Design review of an antibody Fv against a bacterial DUF4440 domain-containing protein

The target is a bacterial DUF4440 domain-containing protein, or possibly one domain of it: MNTSDLELAIAKEEKLLEAMQTNNIELLDRLLHDELLFHTPDGQTVTKAMDLNNYRSGHVNWRTLTPSDRMIHQIGDNIIVAVTVEIQGNYFGQEINGKFRYLRVWKQFHDDWKVIAGSVVVISST

The starting Fv has these heavy and light variable domains: VH: EVQLVQSGAEVKKPGASVKVSCKASGYTFTSHTIHWVRQAPGQGLEWIGGINPWNGIAYYRRKFQGRVTMTADTSTSTVYMELSSLRSEDTAVYYCARVTEKVNVSGNGLAYWGQGTLVTVSS VL: DVQVTQSPSSLSASVGDRVTITCRSSQSSKNLFGIDVLSWYLHKPGKAPQLLIYDASSRASGVPDRFSGSGSGTDFTLTISSLQPEDFATYYCLQLYNAVWTFGQGTKVEIK

Computed backbone of the complex, before any changes:
Amino acid sequence: MNTSDLELAIAKEEKLLEAMQTNNIELLDRLLHDELLFHTPDGQTVTKAMDLNNYRSGHVNWRTLTPSDRMIHQIGDNIIVAVTVEIQGNYFGQEINGKFRYLRVWKQFHDDWKVIAGSVVVISST
Amino acid sequence: EVQLVQSGAEVKKPGASVKVSCKASGYTFTSHTIHWVRQAPGQGLEWIGGINPWNGIAYYRRKFQGRVTMTADTSTSTVYMELSSLRSEDTAVYYCARVTEKVNVSGNGLAYWGQGTLVTVSS
Amino acid sequence: DVQVTQSPSSLSASVGDRVTITCRSSQSSKNLFGIDVLSWYLHKPGKAPQLLIYDASSRASGVPDRFSGSGSGTDFTLTISSLQPEDFATYYCLQLYNAVWTFGQGTKVEIK
């Protein structure tokens, strides 16, 4: 992976975290592919429509999102990102303070990159 | 020390509204959610809703949606609960409560409580 | 809406008795981390409720060790191993599910 592709991947990842933290529905809509599938830590599958509805509901409030330990692989028009995110926030009434390991797949579509798949697991809850 | 101090008793007529205040002290106001719980005479405890003072977003029990509004004023560290279209069944003691100190990924209990505010709805 | 039912609705007991109260929910209390978001409260007339147990089995600060909580998923139990004079009160369980908190209907513990 060359340096410019790596910088682009990091920039897209930072925009995604910004959109999540600020509940920016318009930016999330642009960054997420319409056919996205995402697995939550409890094994549920979430569509883009469900994910956007969760953010619109006001029940998803990420006060801080701190990424670390990022691994990025490019495979053709796809970029695979593994990243640890330390989260402080509130999720459907539950206060969150823990570390999560995300796996995301970005794919290039014309002039845009979009997330097409992802999952998250819990690493630490203390 | 964490303290929640509520406004005084209210007497209202049916159809009116009531606004009860809950002033918080002894912690960072925006760091924990505040919840409202009531108990009508001869009845059990009933959760009405909660508010996150950090972003002002409130969660209500469906029974109260459309009649209740919760707000937070960070400049005074005060949460408000307004209940409209009052009925005699709304006569109750209303409590505000804050979740526990332990806010990690685990769930929370309601550890700190205000003194209660009696709201009487009578014609 | 989640249904949360306590059993029994009331009981009579003597000082020193072992008391068991159950709480049953129509929805699992497990959160994203596999932790049960279920708490227990003691309530006396004229006083605010007092938190006894959170996360199904964790005792709140200052709560005597005669109080214990157990269970998971939809079925939970509060046990008072040796009832004391100050324990005559009404007890409530409280569950968080999908941003909504739901109390059980309460269990009144009266002196025999």
């Amino acid at each position: 992976m060359n340096t410019s592709d790596l910088e682009l991947a990091i920039a897209k990842e930072e925009k995604l975290l910004e959109a999540m933290q600020t509940n920016n529905i318009e930016l999330l809509d642009r960054l997420l592919h319409d056919e996205l599938l995402f697995h939550t830590p409890d094994g549920q599958t979430v569509t883009k429509a469900m994910d956007l509805n969760n953010y619109r509901s006001g029940h998803v409030n990420w006060r801080t999102l701190t990424p670390s330990d990022r691994m990025i692989h490019q495979i053709g028009d796809n970029i695979i990102v593994a990243v640890t995110v330390e989260i402080q926030g509130n999720y459907f009434g539950q206060e969150i303070n823990g570390k999560f390991r995300y796996l995301r797949v970005w794919k290039q579509f014309h002039d845009d990159w979009k997330v097409i798949a992802g999952s998250v697991v819990v690493i630490s809850s203390t | 020390e964490v303290q929640l101090v509520q406004s005084g008793a209210e007497v209202k007529k049916p159809g009116a509204s009531v606004k009860v205040s809950c002033k918080a002290s002894g912690y960072t106001f925006t760091s924990h959610t505040i919840h409202w719980v009531r108990q009508a005479p001869g009845q059990g405890l009933e959760w009405i809703g909660g508010i996150n003072p950090w972003n002002g977003i409130a969660y209500y029990r469906r029974k109260f949606q459309g009649r209740v509004t919760m707000t937070a004023d960070t400049s005074t560290s005060t949460v408000y609960m307004e209940l409209s279209s009052l009925r005699s069944e709304d006569t109750a003691v209303y409590y505000c409560a804050r979740v526990t100190e332990k806010v990690n990924v685990s769930g929370n209990g309601l550890a700190y409580w205000g003194q209660g505010t009696l709201v009487t709805v009578s014609s | 809406d989640v249904q949360v039912t306590q059993s029994p609705s009331s009981l009579s007991a003597s000082v020193g008795d072992r008391v068991t109260i159950t709480c049953r929910s129509s929805q699992s209390s497990k959160n994203l981390f596999g932790i049960d978001v279920l708490s227990w409260y003691l309530h006396k007339p004229g006083k605010a409720p007092q938190l006894l147990i959170y996360d199904a089995s964790s005792r709140a600060s200052g709560v005597p060790d005669r109080f214990s909580g157990s269970g998971s998923g939809t079925d939970f139990t509060l046990t008072i191993s040796s009832l004391q004079p100050e324990d005559f009160a009404t007890y409530y369980c409280l569950q968080l599910y999908n941003a909504v908190w739901t109390f059980g209907q309460g269990t009144k513990v009266e002196i025999k």

None of these binders has been made or tested, so all structures and outcomes are predictions. Numbering runs sequentially along each chain, and binder residues are marked heavy or light.

The site consists mainly of strands and adjoining loops. In the starting design, heavy CDR2 meets target Gly58, His59, Asn61 and Arg63, while heavy CDR3 reaches target Ser125. Light CDR1 and CDR3 cover the target stretch from Tyr91 to Phe100, which mixes hydrophobic and polar side chains.

The first variant has aspartate in place of light Ala99, and its predicted binding is judged worse than that of the start. The alanine, in CDR3, rests against target His59 and Phe92 and shares a backbone hydrogen bond with the latter. The variant has no reliable pose, but a charge beside that aromatic ring is plausibly costly.

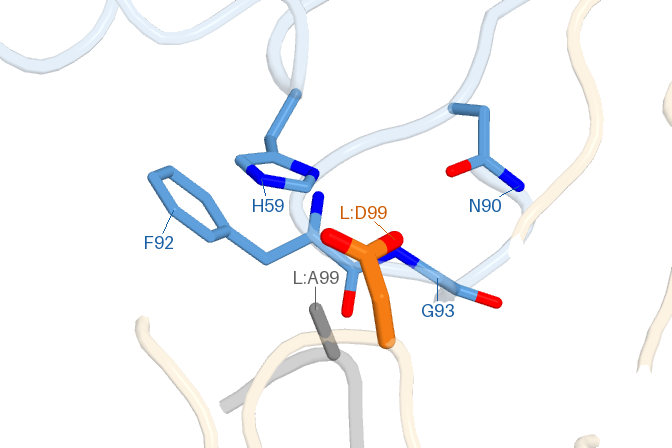
Aspartate (new side chain, orange) in place of light Ala99 (old side chain, gray), with target His59 and Phe92 in blue. In every panel, a dashed line is a polar contact in that particular model; the text counts only contacts that most of the models share.

With threonine in place of heavy Asn108, modelled binding moves neither up nor down. This CDR3 asparagine only grazes target Glu95, so there may be little to lose, although the threonine's placement is uncertain. The starting design stays.

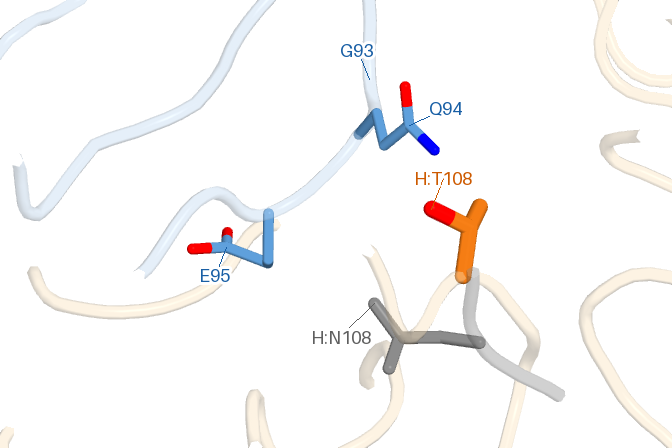
Threonine in place of heavy Asn108, near target Gln94 and Glu95.

Isoleucine in place of light Leu32 is predicted to be favorable. The leucine, in CDR1, lies against target Tyr91, and isoleucine keeps that contact while reaching target Asp42. Elsewhere, heavy Asn52 and Tyr59 gain hydrogen bonds to target Asn61 and His59 respectively, and some light chain packing is lost. The benefit may therefore involve how the whole Fv sits. This becomes the best design so far.

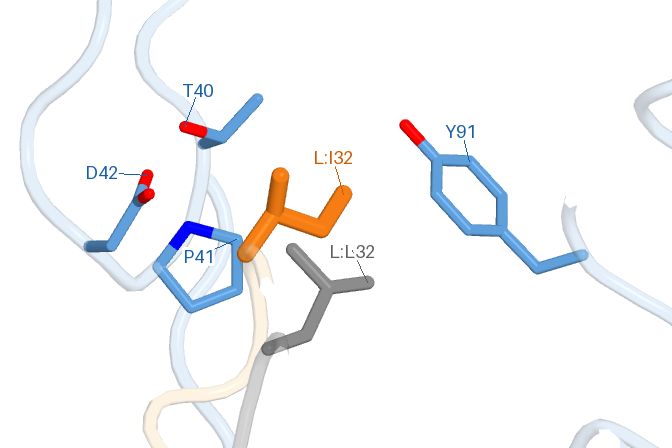
Isoleucine in place of light Leu32, with target Asp42 and Tyr91.

A variant with threonine in place of heavy Asn104, lysine in place of light Phe33 and leucine in place of light Trp101 computes as far worse than the best design so far. The asparagine contacts target Ser125, the tryptophan brushes target Gly93, and the phenylalanine sits among target Pro41, Ile96, Phe100 and Val122. Putting a charge in that hydrophobic patch is a likely cost, but the pose is unreliable and the three mutations cannot be separated.

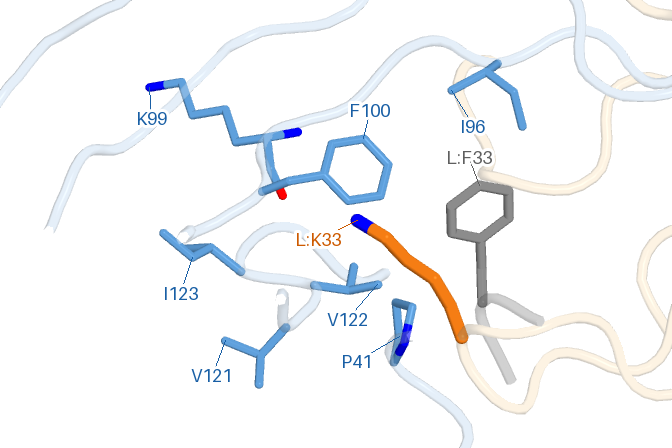
Lysine in place of light Phe33, laid onto the earlier design's pose among target Pro41, Ile96, Phe100 and Val122.

Histidine in place of light Asn31 is judged worse for predicted binding. The asparagine lies against target Gln94 and hydrogen bonds to it. The larger ring may fail to reproduce the amide's geometry, though no dependable pose confirms this.

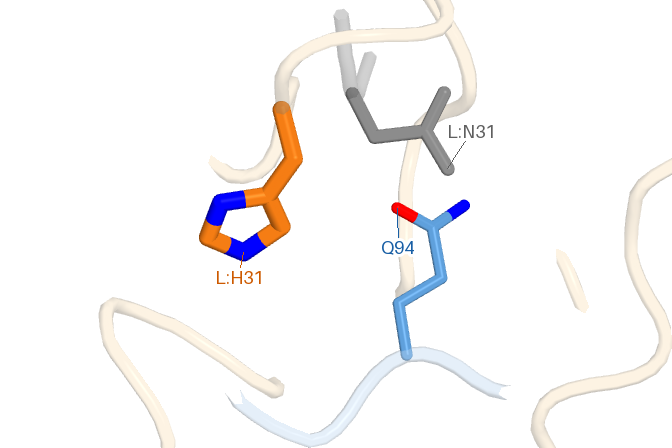
Histidine in place of light Asn31, beside target Gln94.

With histidine in place of heavy Asn55, modelled binding moves sharply downward. In the best design so far, this CDR2 asparagine only skims target Gly58 and Asn61, and the variant cannot be placed with confidence. The contacts do not explain so large a loss.

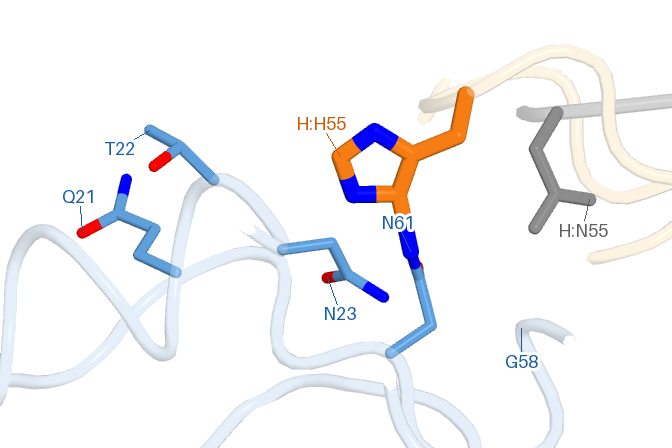
Histidine in place of heavy Asn55, with target Asn23, Gly58 and Asn61.

Lysine in place of heavy Asn104 has essentially no predicted effect. Packing against target Ser125 gives way to a glancing contact with target Asn97.

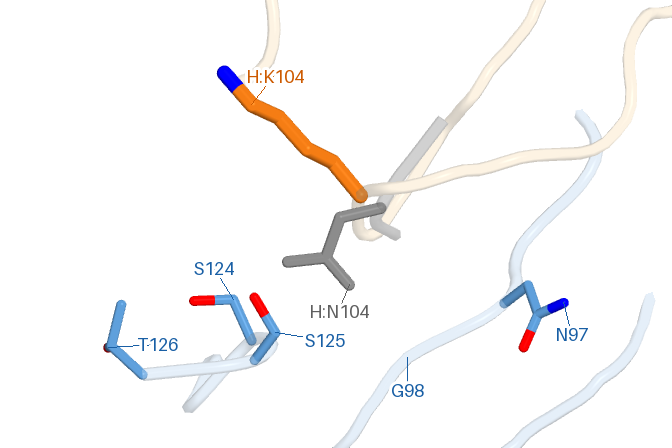
Lysine in place of heavy Asn104, near target Asn97 and Ser125.

Leucine in place of heavy Asn104 computes as about equal to the best design so far. It too leaves target Ser125 and just reaches target Asn97. Since charged and hydrophobic replacements fare alike, this side chain probably contributes little. The asparagine is kept.

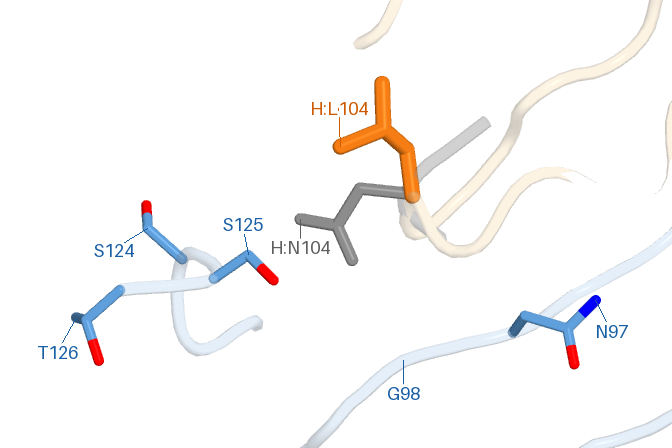
Leucine in place of heavy Asn104, near target Asn97 and Ser125.

Lysine in place of light Ile32 is judged far worse for predicted binding, and no trustworthy pose emerges. The isoleucine contacts target Asp42 and Tyr91. A nearby aspartate might seem to invite lysine, but the result suggests that nonpolar packing against the tyrosine matters more than a possible salt bridge.

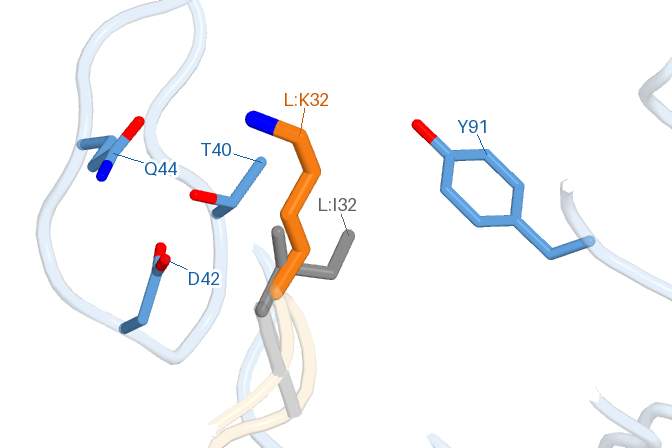
Lysine in place of light Ile32, with target Asp42 and Tyr91.

With valine in place of light Ile32, modelled binding holds about level. Valine keeps both contacts, with target Asp42 and Tyr91, and forms a backbone hydrogen bond with the aspartate. The smaller hydrophobic side chain appears sufficient, but isoleucine stays.

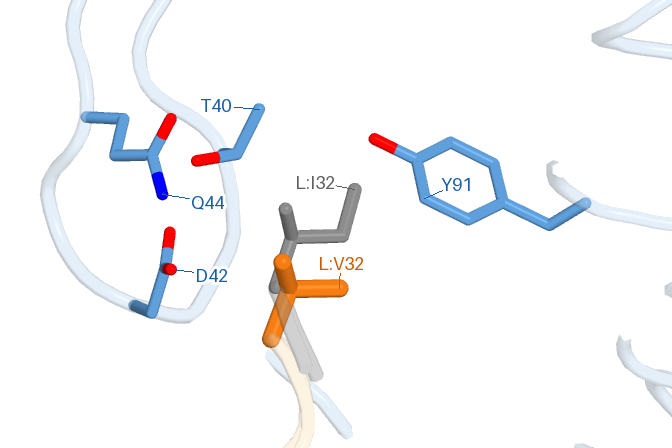
Valine in place of light Ile32, with target Asp42 and Tyr91.

Isoleucine in place of heavy Ser31, glutamine in place of heavy Trp54 and threonine in place of heavy Ile57 are together predicted to be strongly favorable. In CDR1, the isoleucine packs against target Arg63, where the serine offered a backbone hydrogen bond. In CDR2, the glutamine keeps the tryptophan's packing with target Arg63 but not with Asn61, and the threonine eases away from target Gly58.

Heavy His32 also gains a hydrogen bond to target Glu95, and both it and heavy Lys102 now lie against that glutamate. Heavy Asn52 loses its bond to target Asn61, and heavy Tyr59 leaves target Phe92 and Gly93. Closer engagement of the glutamate may outweigh these losses, but no single mutation can take the credit. All three are carried forward.

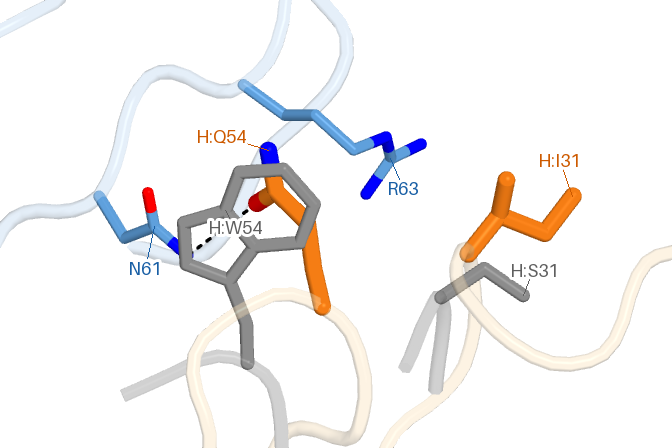
Glutamine in place of heavy Trp54 and isoleucine in place of heavy Ser31, with target Asn61 and Arg63.

Leucine in place of light Phe33 computes as worse than the best design so far. The ring spans target Pro41, Tyr91, Gln94, Ile96 and Phe100, whereas leucine keeps only Ile96 and Phe100 and picks up target Val122. The pose shifts, adding some hydrogen bonds but breaking the backbone bond between heavy Asn104 and target Asn97. Hydrophobicity alone seems insufficient without the ring's breadth.

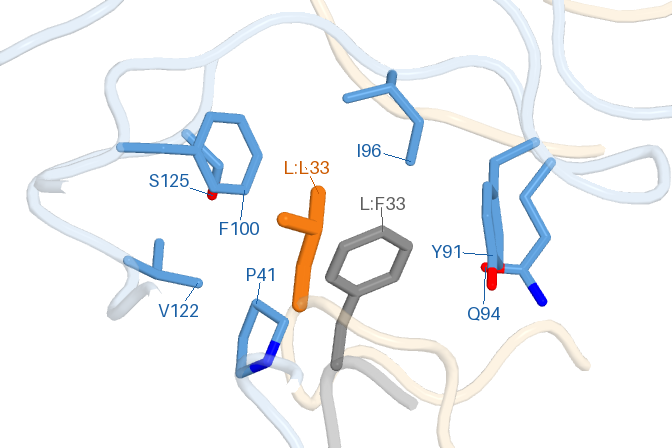
Leucine in place of light Phe33, among target Pro41, Tyr91, Ile96 and Phe100.

Valine in place of heavy Lys102 is judged better for predicted binding. The lysine, in CDR3, contacts target Glu95, while valine meets both Glu95 and Ile96. Heavy Asn108 also settles against the glutamate and hydrogen bonds to its backbone. A compact hydrophobic group apparently suits this strand better than a long charged one, despite the nearby acid. The valine is carried forward.

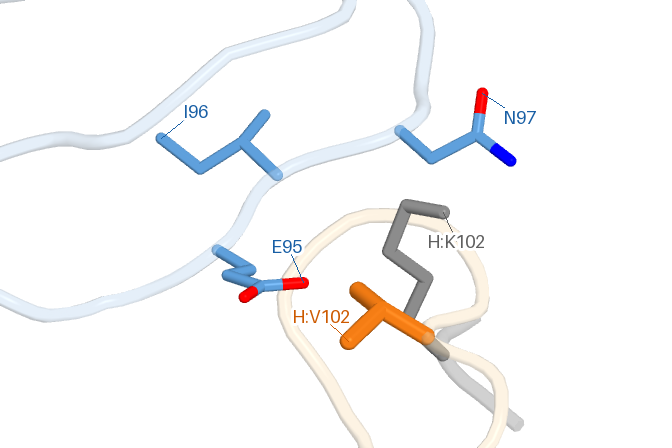
Valine in place of heavy Lys102, with target Glu95 and Ile96.

With leucine in place of light Phe33, leucine in place of light Asn98 and tryptophan in place of light Ala99, modelled binding falls steeply. Light Leu33 again misses target Pro41, Tyr91 and Gln94, and light Leu98 loses the asparagine's faint contact with target Phe92. The tryptophan still touches target Phe92 but lacks the alanine's backbone bond to it and its contact with target His59. Heavy CDR2 gains contacts while heavy CDR3 loses some. Light Leu33 is unfavorable alone, and the other mutations may add to its cost.

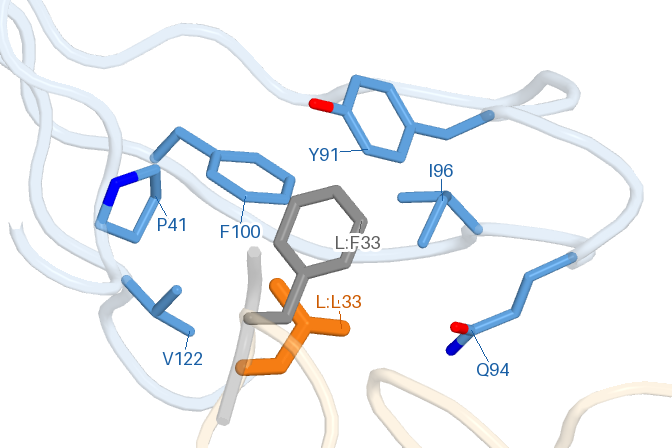
Leucine in place of light Phe33, with target Tyr91, Ile96, Phe100 and Val122.

Tyrosine in place of light Ile32 is predicted to be about neutral. It preserves the isoleucine's current contacts with target Thr40 and Tyr91 and the backbone bond with target Asp42. It also reaches target Pro41, and light Val37 meets target Gln94. There seems to be room for a ring, but the added contacts bring no clear gain, and isoleucine stays.

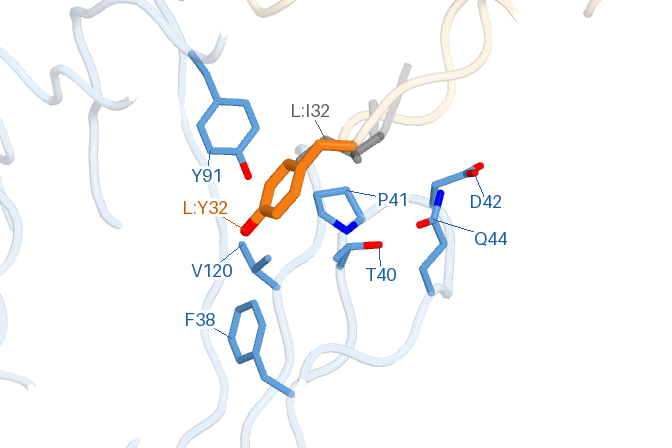
Tyrosine in place of light Ile32, with target Thr40, Pro41, Asp42 and Tyr91.

A variant with isoleucine in place of heavy Asn52, serine in place of heavy Val102 and leucine in place of light Ile32 computes as far worse than the best design so far. Heavy Ile52 presses on target Asn61 and Asn90, where the asparagine hardly reached Asn61. The serine gives up the valine's hold on target Glu95 and Ile96, while light Leu32 keeps its predecessor's contacts. Packing also lapses between heavy Asn108 and target Glu95, and between light Phe33 and target Tyr91. Lost strand packing is a plausible cause, but leucine was already the weaker choice at light position 32, and the blame cannot be apportioned.

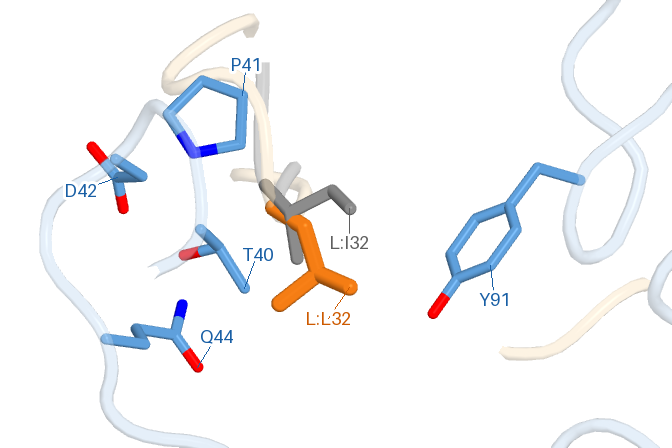
Leucine in place of light Ile32, with target Thr40, Asp42 and Tyr91.

The best design overall carries light Ile32 and heavy Ile31, Gln54, Thr57 and Val102. It has a confidently modelled interface and is predicted to bind far better than the start.

Its sequence is: VH: EVQLVQSGAEVKKPGASVKVSCKASGYTFTIHTIHWVRQAPGQGLEWIGGINPQNGTAYYRRKFQGRVTMTADTSTSTVYMELSSLRSEDTAVYYCARVTEVVNVSGNGLAYWGQGTLVTVSS VL: DVQVTQSPSSLSASVGDRVTITCRSSQSSKNIFGIDVLSWYLHKPGKAPQLLIYDASSRASGVPDRFSGSGSGTDFTLTISSLQPEDFATYYCLQLYNAVWTFGQGTKVEIK

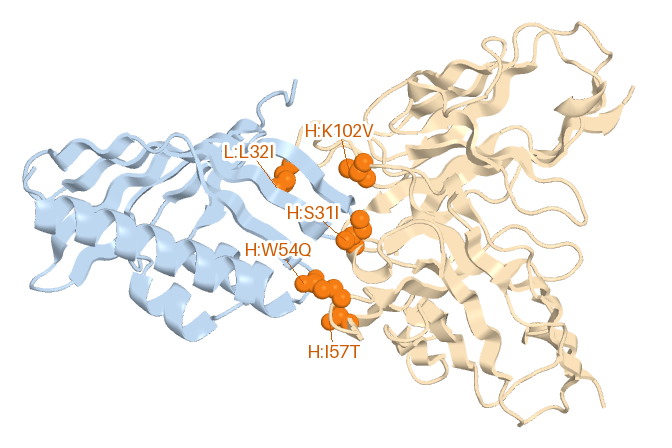
The whole final complex, with the target pale blue, the binder pale orange and side chains that differ from the start as orange spheres.

The predictions favor a binder that holds the target stretch from Tyr91 to Phe100 with both chains. On the light chain, that means an aromatic Phe33 in the hydrophobic patch, Asn31 bonded to target Gln94, and a small Ala99 pairing its backbone with target Phe92. Light position 32 does about equally well with isoleucine, valine or tyrosine, and less well with leucine.

On the heavy chain, the predictions favor compact, hydrophobic Val102 against target Glu95 and Ile96, with heavy His32, Thr33 and Asn108 hydrogen bonding to that glutamate. Heavy Ile31, Gln54 and Thr57 are supported only as a set, with the first two against target Arg63 and the glutamine bonded to target Asn61 in the final model. Heavy position 104 tolerated lysine and leucine in an earlier design, though its asparagine now bonds to the backbone of target Asn97 and Ile123. The predictions argue against lysine at light 32, aspartate at light 99, loss of the ring at light 33, and histidine at light 31 or heavy 55.